# Designing a minibinder for a bacterial Mrr domain protein

Our target is a bacterial restriction endonuclease type IV Mrr domain-containing protein.

Target sequence: MPWFDIIELLNRDPAVAHQIHARKWEEIIAGAYERAGFDEVTLTPRSGDLGRDVIAVKRGLGIVRVIDQVKAYGPGHLVTADDVRALLGVLQGDKASKGFLTTTSDFAPKLCDDILLKPFMPAQLELINGKALLARLRELAKKA

Starting binder: DLKDYDLDNKKDRKELDKLATKKYKSLSKEKQKEAEKITKDMVRNAKSPESMQEVLFEIQKVIVEMQ

A model of the two together, with the target as the first chain:
Amino acid sequence: MPWFDIIELLNRDPAVAHQIHARKWEEIIAGAYERAGFDEVTLTPRSGDLGRDVIAVKRGLGIVRVIDQVKAYGPGHLVTADDVRALLGVLQGDKASKGFLTTTSDFAPKLCDDILLKPFMPAQLELINGKALLARLRELAKKA
Amino acid sequence: DLKDYDLDNKKDRKELDKLATKKYKSLSKEKQKEAEKITKDMVRNAKSPESMQEVLFEIQKVIVEMQ
């Protein structure tokens, strides 16, 4: 299914988001970075790639390197502070310009108030829940 | 004078991208390092839910106007 058709389907029926497999979500999000104007977008192999699901690079502006980790969770399955801490470690090791943790679900309520995580957000790490993900995909599709 | 590029216009996005890339390549190494710092700062200071498309677009406008 072409990228635009998937976005149109999600606009009509947001619940479909939870029927799409995690690897397909990685492809959809990689496609979003391509449409946002990144030059080199890589889907990492499923095994052994240290939590860097999507790597997007923009050149000609200096080098902007973005890592997007994808958590395709079902409704009610929340991303935890442990998940966020693991990604922060990856970002530090990779020297990424910015990281995103993108989920089809939501983040644990106390996560946004976590005193040890809050200083890194949104500058170094941005958290994208399912509602924000769909809104961003919709905006990108409109501008194509 | 820099044209008023429209983020919602695909032709404008492509034109600005090409212009910014050309400008960046023409900069001295010292100015390229300055551009890299500006780019890094703007990426890190972007506010949610600002899309990366918009952030890149704004950075491109800054780079095109560098001396």
């Amino acid at each position: 299914m072409p990228w635009f058709d998937i976005i149109e389907l999600l606009n009509r029926d947001p619940a479909v988001a939870h029927q799409i497999h995690a690897r397909k979500w990685e492809e959809i999000i990689a496609g979003a970075y391509e449409r946002a104007g990144f030059d080199e977008v890589t889907l990492t192999p499923r095994s052994g790639d240290l939590g860097r699901d999507v790597i997007a690079v923009k050149r000609g502006l200096g080098i902007v390197r973005v890592i997007d980790q994808v958590k395709a969770y079902g409704p009610g399955h929340l991303v935890t502070a442990d998940d966020v801490r693991a990604l922060l470690g990856v970002l530090q090791g990779d020297k990424a310009s910015k990281g995103f943790l993108t989920t089809t679900s939501d983040f644990a309520p106390k996560l946004c108030d976590d005193i040890l995580l809050k200083p890194f957000m949104p500058a170094q790490l941005e958290l994208i829940n399912g509602k924000a993900l769909l809104a961003r995909l919709r905006e990108l599709a409109k501008k194509a | 004078d820099l044209k008023d590029y429209d983020l919602d216009n695909k032709k404008d996005r492509k034109e600005l991208d090409k212009l910014a890339t050309k400008k960046y390549k023409s900069l001295s190494k010292e100015k390229q390092k300055e551009a890299e710092k500006i780019t890094k700062d703007m990426v890190r200071n972007a506010k949610s839910p600002e899309s990366m498309q918009e952030v890149l677009f704004e950075i491109q406008k800054v780079i095109v106007e560098m001396q």

Every structure and every effect on binding here is computed by a model, not measured.

## Trial 1: K10E + R13Y + R44F + Q60E

These swaps are predicted to diminish binding sharply. In the template, our running best, binder R13 hydrogen-bonds to the backbone of target K143, with K10 nearby. Binder R44 lies against target A123 and Q124, and Q60 against target L61. The variant cannot be placed reliably, so we cannot assign blame.

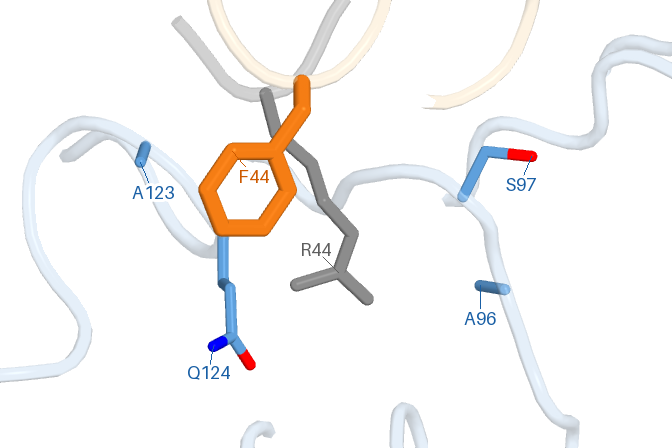
R44F near target A96, S97, A123 and Q124, with the old side chain gray, the new one orange and target residues blue. Throughout, dashed lines are the polar contacts of just the one model drawn; the text goes by what most predictions agree on, which may be fewer bonds.

## Trial 2: K40L + Q53R

Predicted affinity falls. The new leucine in binder helix 2 reaches target S97. In helix 3, arginine keeps target A36 and bonds to K143's backbone, but leaves L140. It also brings positive charge beside that lysine, a plausible cost.

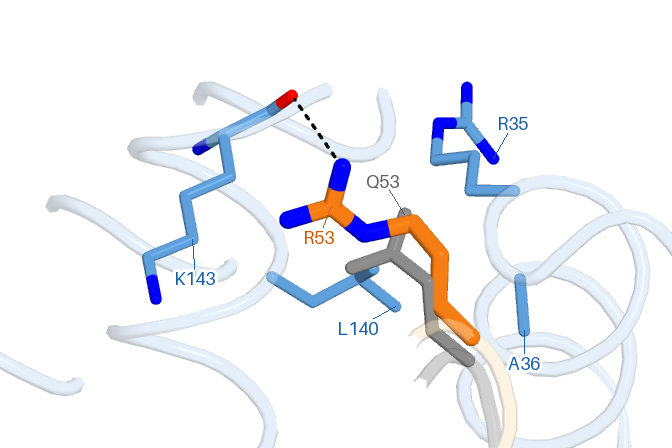
Q53R with target A36, L140 and K143.

## Trial 3: Q53R + Q60M

By the model, this variant is far less likely to bind. Methionine touches target L61, as glutamine did. Arginine again approaches target K143, and binder R13 loses its hold there, suggesting that this corner tolerates extra positive charge poorly.

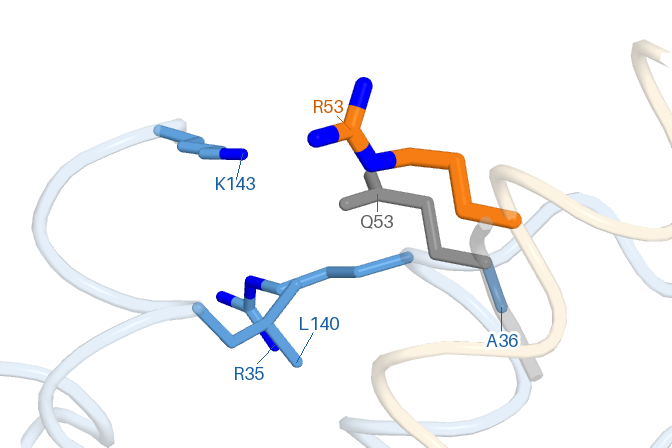
Q53R beside target A36, L140 and K143.

## Trial 4: A20T + L56V

The pair is predicted to weaken binding greatly. Binder A20 only grazed the target, but L56 rested on target F38 and K58. Now the binder docks differently, with threonine at target I115 and valine at L116. Perhaps valine is too short for the original seat.

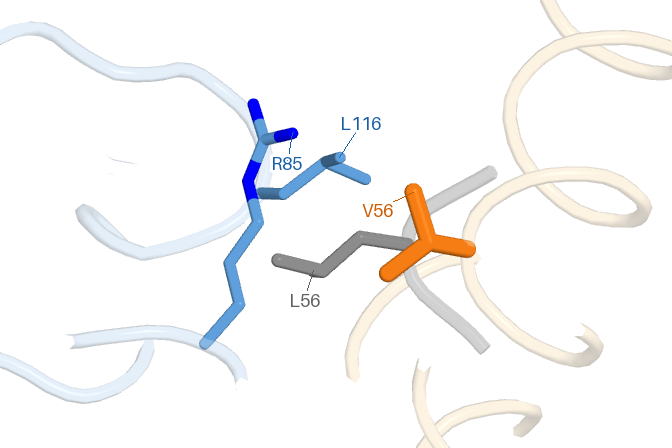
L56V near target R85 and L116, with the old binder laid onto the new pose.

## Trial 5: R13S + Y24E

Predicted affinity falls steeply, and no dependable pose emerges. Binder Y24, in helix 1, covered the target's G60–L61–G62 loop. Glycines leave backbone exposed for a flat ring to lie on, which glutamate would probably do poorly. But R13 is gone too.

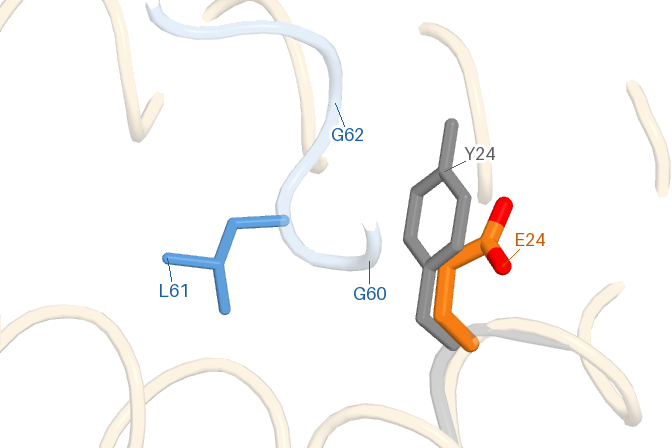
Y24E by target G60, L61 and G62, with the variant laid onto the earlier pose.

## Trial 6: R44I + P49Q + Q53D + L56V

Here the binder is much less likely to bind, by the model. It docks elsewhere: isoleucine meets target V16 and Q19, valine meets P2, aspartate skims E27, and glutamine finds no lasting partner. Again, shortening binder L56 accompanies a changed pose.

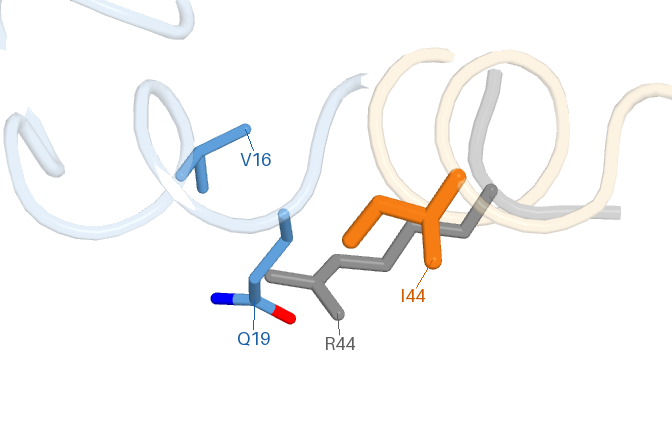
R44I near target V16 and Q19, with the old binder laid onto the new pose.

## Trial 7: Y24N + V43Y + E50V + Q53V

This set is predicted to diminish binding severely, and yields no trustworthy pose. Binder V43 sat against target V64 and K98, where tyrosine may be too bulky. E50 bonded to target R136 through its backbone, which valine could also do. Losing Y24 and Q53 further clouds the cause.

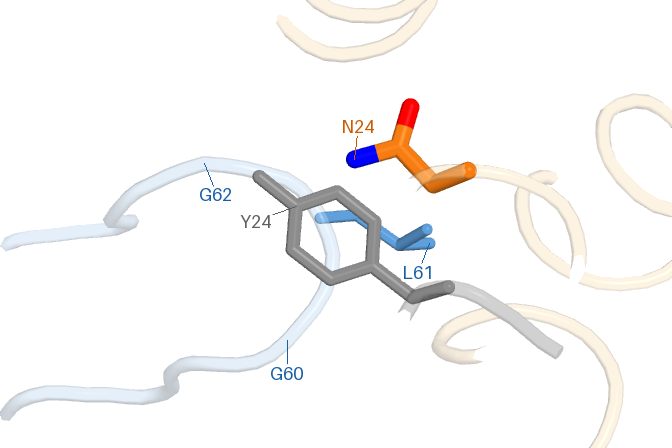
Y24N with target G60, L61 and G62.

## Trial 8: T21I + L56A

Again predicted affinity falls a long way. The binder relocates: position 21 trades a brush with target G60 for one with I115, and alanine meets L116. The pattern suggests that leucine's greasy bulk against target F38 anchors the original pose.

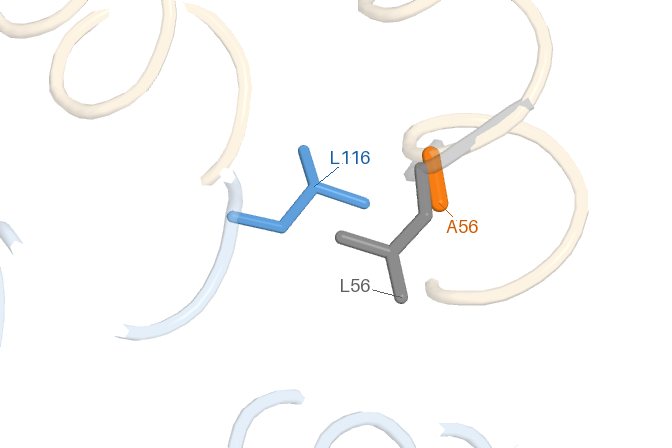
L56A near target L116, with the old binder laid onto the new pose.

## Trial 9: T39L + P49D

The swaps are predicted to weaken binding markedly, leaving the pose uncertain. Binder T39 hydrogen-bonded to the backbone of target L61, and leucine has no hydroxyl to do that. Replacing P49, near target R136, may also loosen a binder loop.

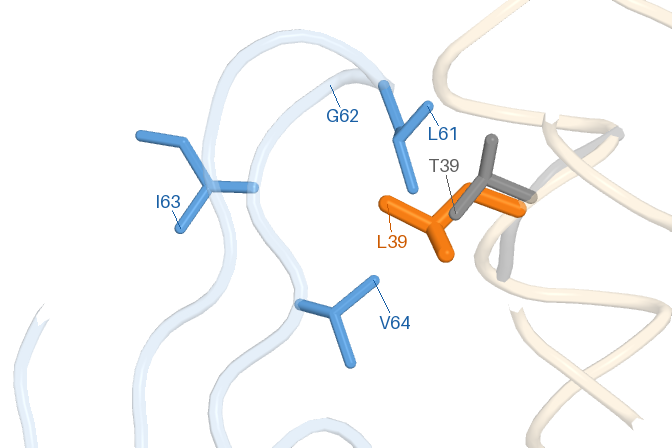
T39L by target L61, G62, I63 and V64, with the variant laid onto the earlier pose.

## Trial 10: D17E + Q53A

The model makes binding far less likely. Glutamate keeps binder D17's salt bridge to target K58, but nears the negative target D39. Alanine retains target A36 and loses L140. Elsewhere, binder R13 releases K143, and Y24 slips off G62. Even preserving a charge can, it seems, disturb the fit.

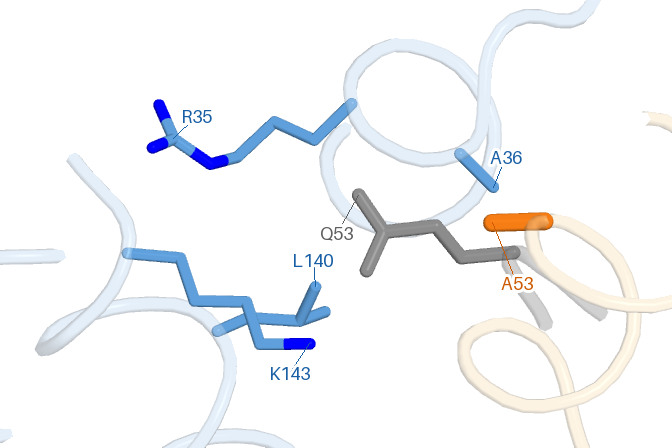
Q53A with target A36, L140 and K143.

## Trial 11: Y24F + A46L + M52I + Q53M

Predicted affinity falls substantially. Phenylalanine keeps the target loop contacts, leucine remains peripheral, and methionine adds target K143. Isoleucine at binder position 52 keeps target F38 but exchanges F100 for Y33. Branching may suit those aromatic rings less than flexible M52, though the contacts hardly explain so large a drop.

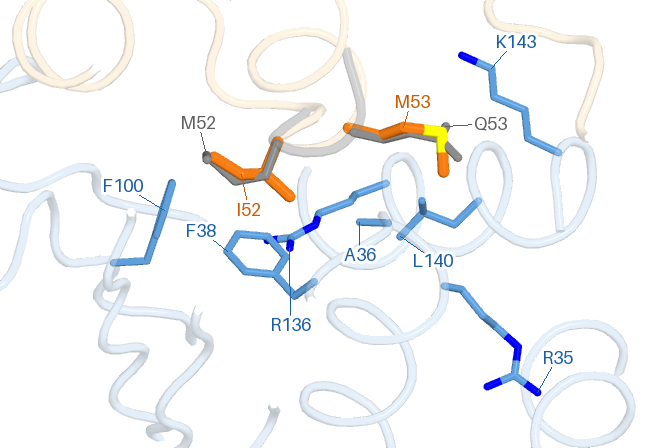
Q53M and M52I with target A36, F38, F100, L140 and K143.

## Trial 12: R13L + R44K

These are predicted to diminish binding. Leucine loses target K143. Lysine keeps target A123 and makes a backbone hydrogen bond with K98, but loses Q124. Binder Q53 leaves target L140 and bonds to K143, while T21 gains G60, apparently without making up the losses.

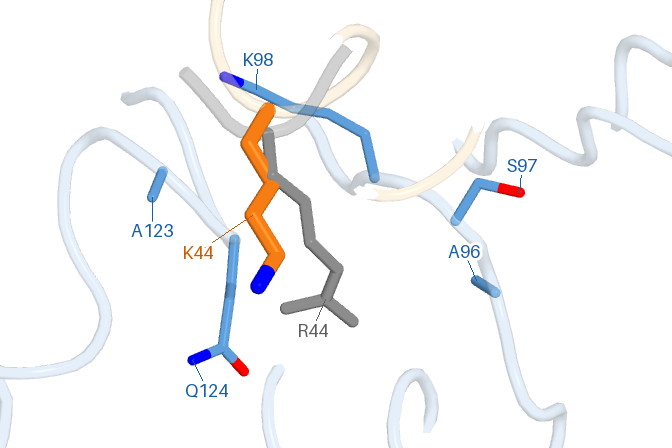
R44K with target K98, A123 and Q124.

## Trial 13: R13Q + P49T + E50D + Q53M

Binding is predicted to weaken considerably. In the binder loop, threonine meets target A32, and aspartate touches E139 instead of bonding to R136. Methionine trades target L140 for K143. Glutamine at 13, though polar, misses K143, so arginine's reach may matter.

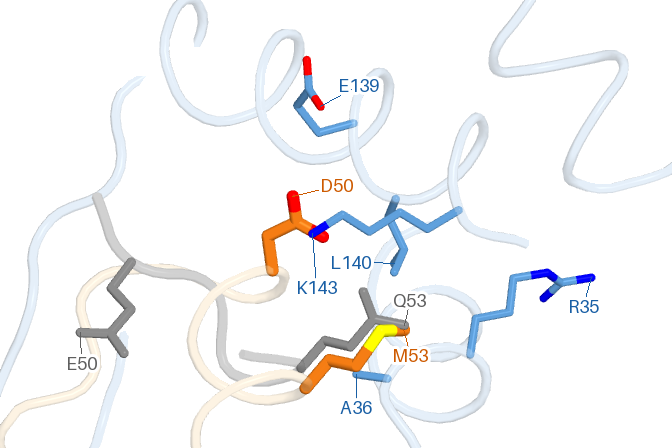
Q53M and E50D with target A36, E139, L140 and K143.

## Trial 14: T39Y + Q53Y

With both tyrosines, predicted affinity falls sharply. Y39 moves from target L61 to G62, V64 and I63's backbone, while Y53 spreads across A36, G37, F38 and K58. The pose shifts. Binder P49 gains contacts, but R13 loses K143 and D17 its salt bridge. New packing evidently guarantees nothing.

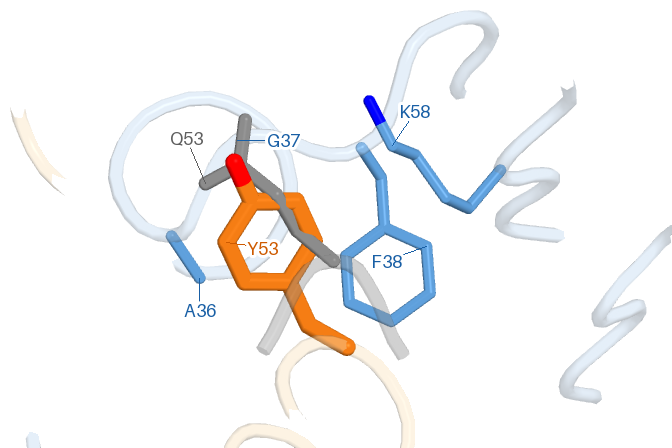
Q53Y near target A36, G37, F38 and K58, with the old binder laid onto the new pose.

## Trial 15: R13Y + S48L

This pair is much less likely to bind, by the model. Tyrosine leaves target K143 and merely grazes A36 and G37. Leucine forfeits binder S48's hydrogen bond to target E126. Gains elsewhere, including a salt bridge from binder E54 to K143, apparently cannot compensate.

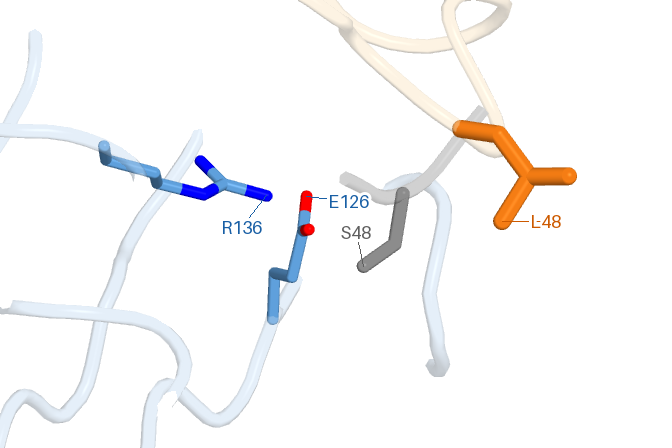
S48L with target E126 and R136.

## Trial 16: L7A + R44E

Predicted affinity falls heavily. Alanine loses target K143, and glutamate loses Q124 while keeping A123 and adding a backbone bond with K98. Binder E54 bridges to K143, but R13 lets go, and M52 leaves target F100. We still hold the starting template.

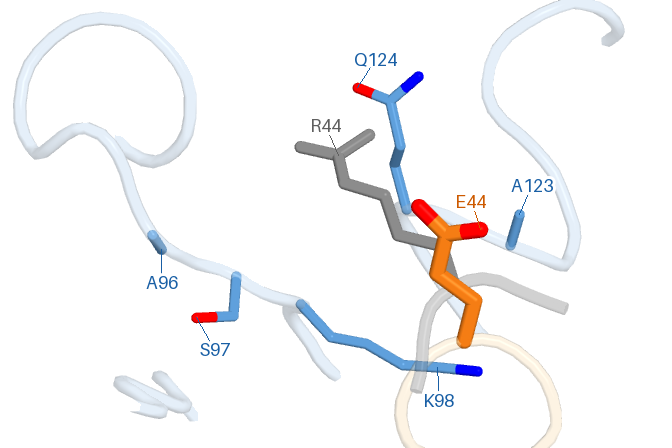
R44E with target K98, A123 and Q124.

## Trial 17: T39S + A46P + E54K + I59M

These swaps are predicted to boost binding, and we carry them all forward. Serine preserves the hydrogen bond to target L61 with less bulk. Methionine keeps L61 and reaches target V64, plausibly filling a hydrophobic patch better. Binder L56 gains target G37, while R13 loses its packing against K143. Proline and lysine make no sustained target contact, and no swap can be credited alone.

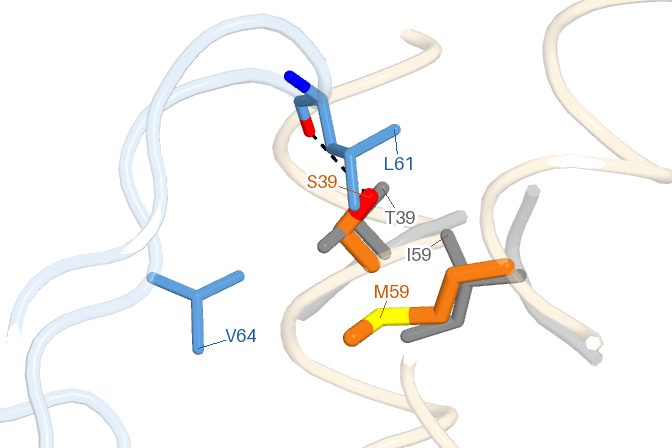
T39S and I59M with target L61 and V64.

## Trial 18: K40L + M42I

The pair is predicted to strengthen binding and joins the template. Leucine settles against target S97, which lysine only brushed, while isoleucine stays off the target. K40L also appeared in trial 2, so Q53R may have caused that loss, although the templates differ.

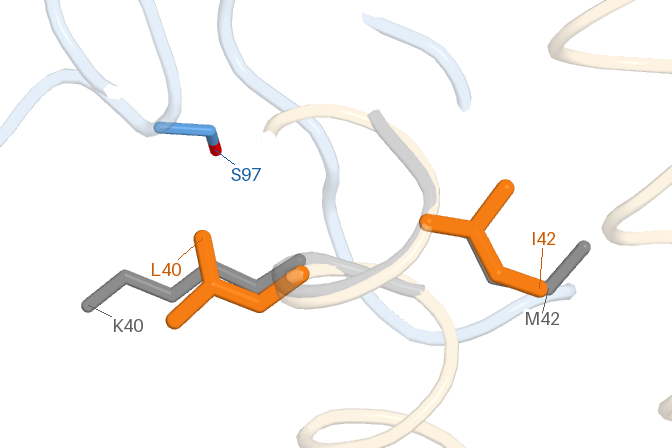
K40L and M42I with target S97.

## Trial 19: L16A + T21I

Predicted affinity is essentially unchanged, so the template stays. Binder position 16 has no regular target partner either way. Isoleucine sits more firmly against target G60 than threonine did, without an evident net benefit.

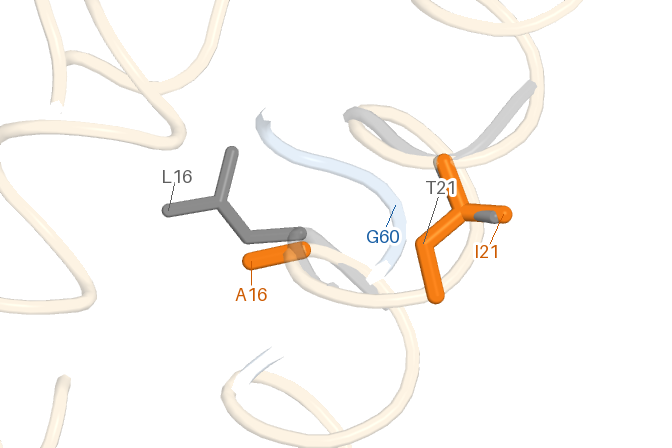
T21I and L16A with target G60.

## What this target wants

The best design carries T39S + K40L + M42I + A46P + E54K + I59M. By the model, it is far more likely to bind than the start, with a confidently predicted interface.

Final binder: DLKDYDLDNKKDRKELDKLATKKYKSLSKEKQKEAEKISLDIVRNPKSPESMQKVLFEMQKVIVEMQ

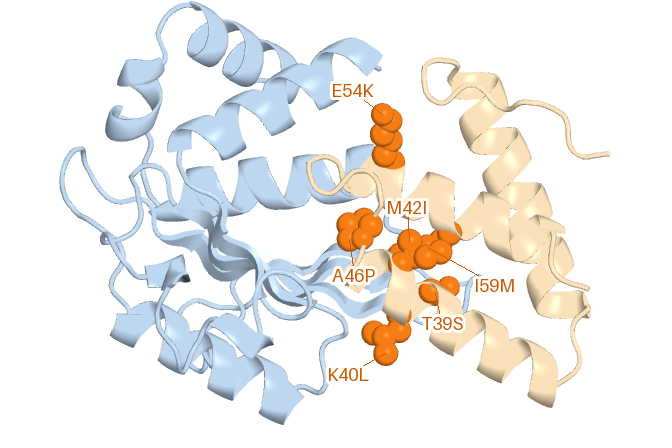
The final complex, with the target pale blue, the binder pale orange and changed side chains as orange spheres.

Because swaps always came in groups, these lessons are inferences. The predictions favor a well-fitted hydrophobic core: binder M52 and L56 on target F38, with M52 also reaching F100, and V43 and M59 on target V64. Around target L61, they favor tyrosine at binder 24, a small hydroxyl side chain at 39, and packing from M59, Q60 and I63. Leucine suits position 40, beside target S97.

At the edges, they favor binder D8 and D17 pairing with target K143 and K58, long arginines at 13 and 44 reaching target backbone at K143 and S97, and glutamine at 53 against target A36.

They disfavor shrinking binder L56, enlarging position 39, adding positive charge at 53, and giving up established polar contacts merely for more packing.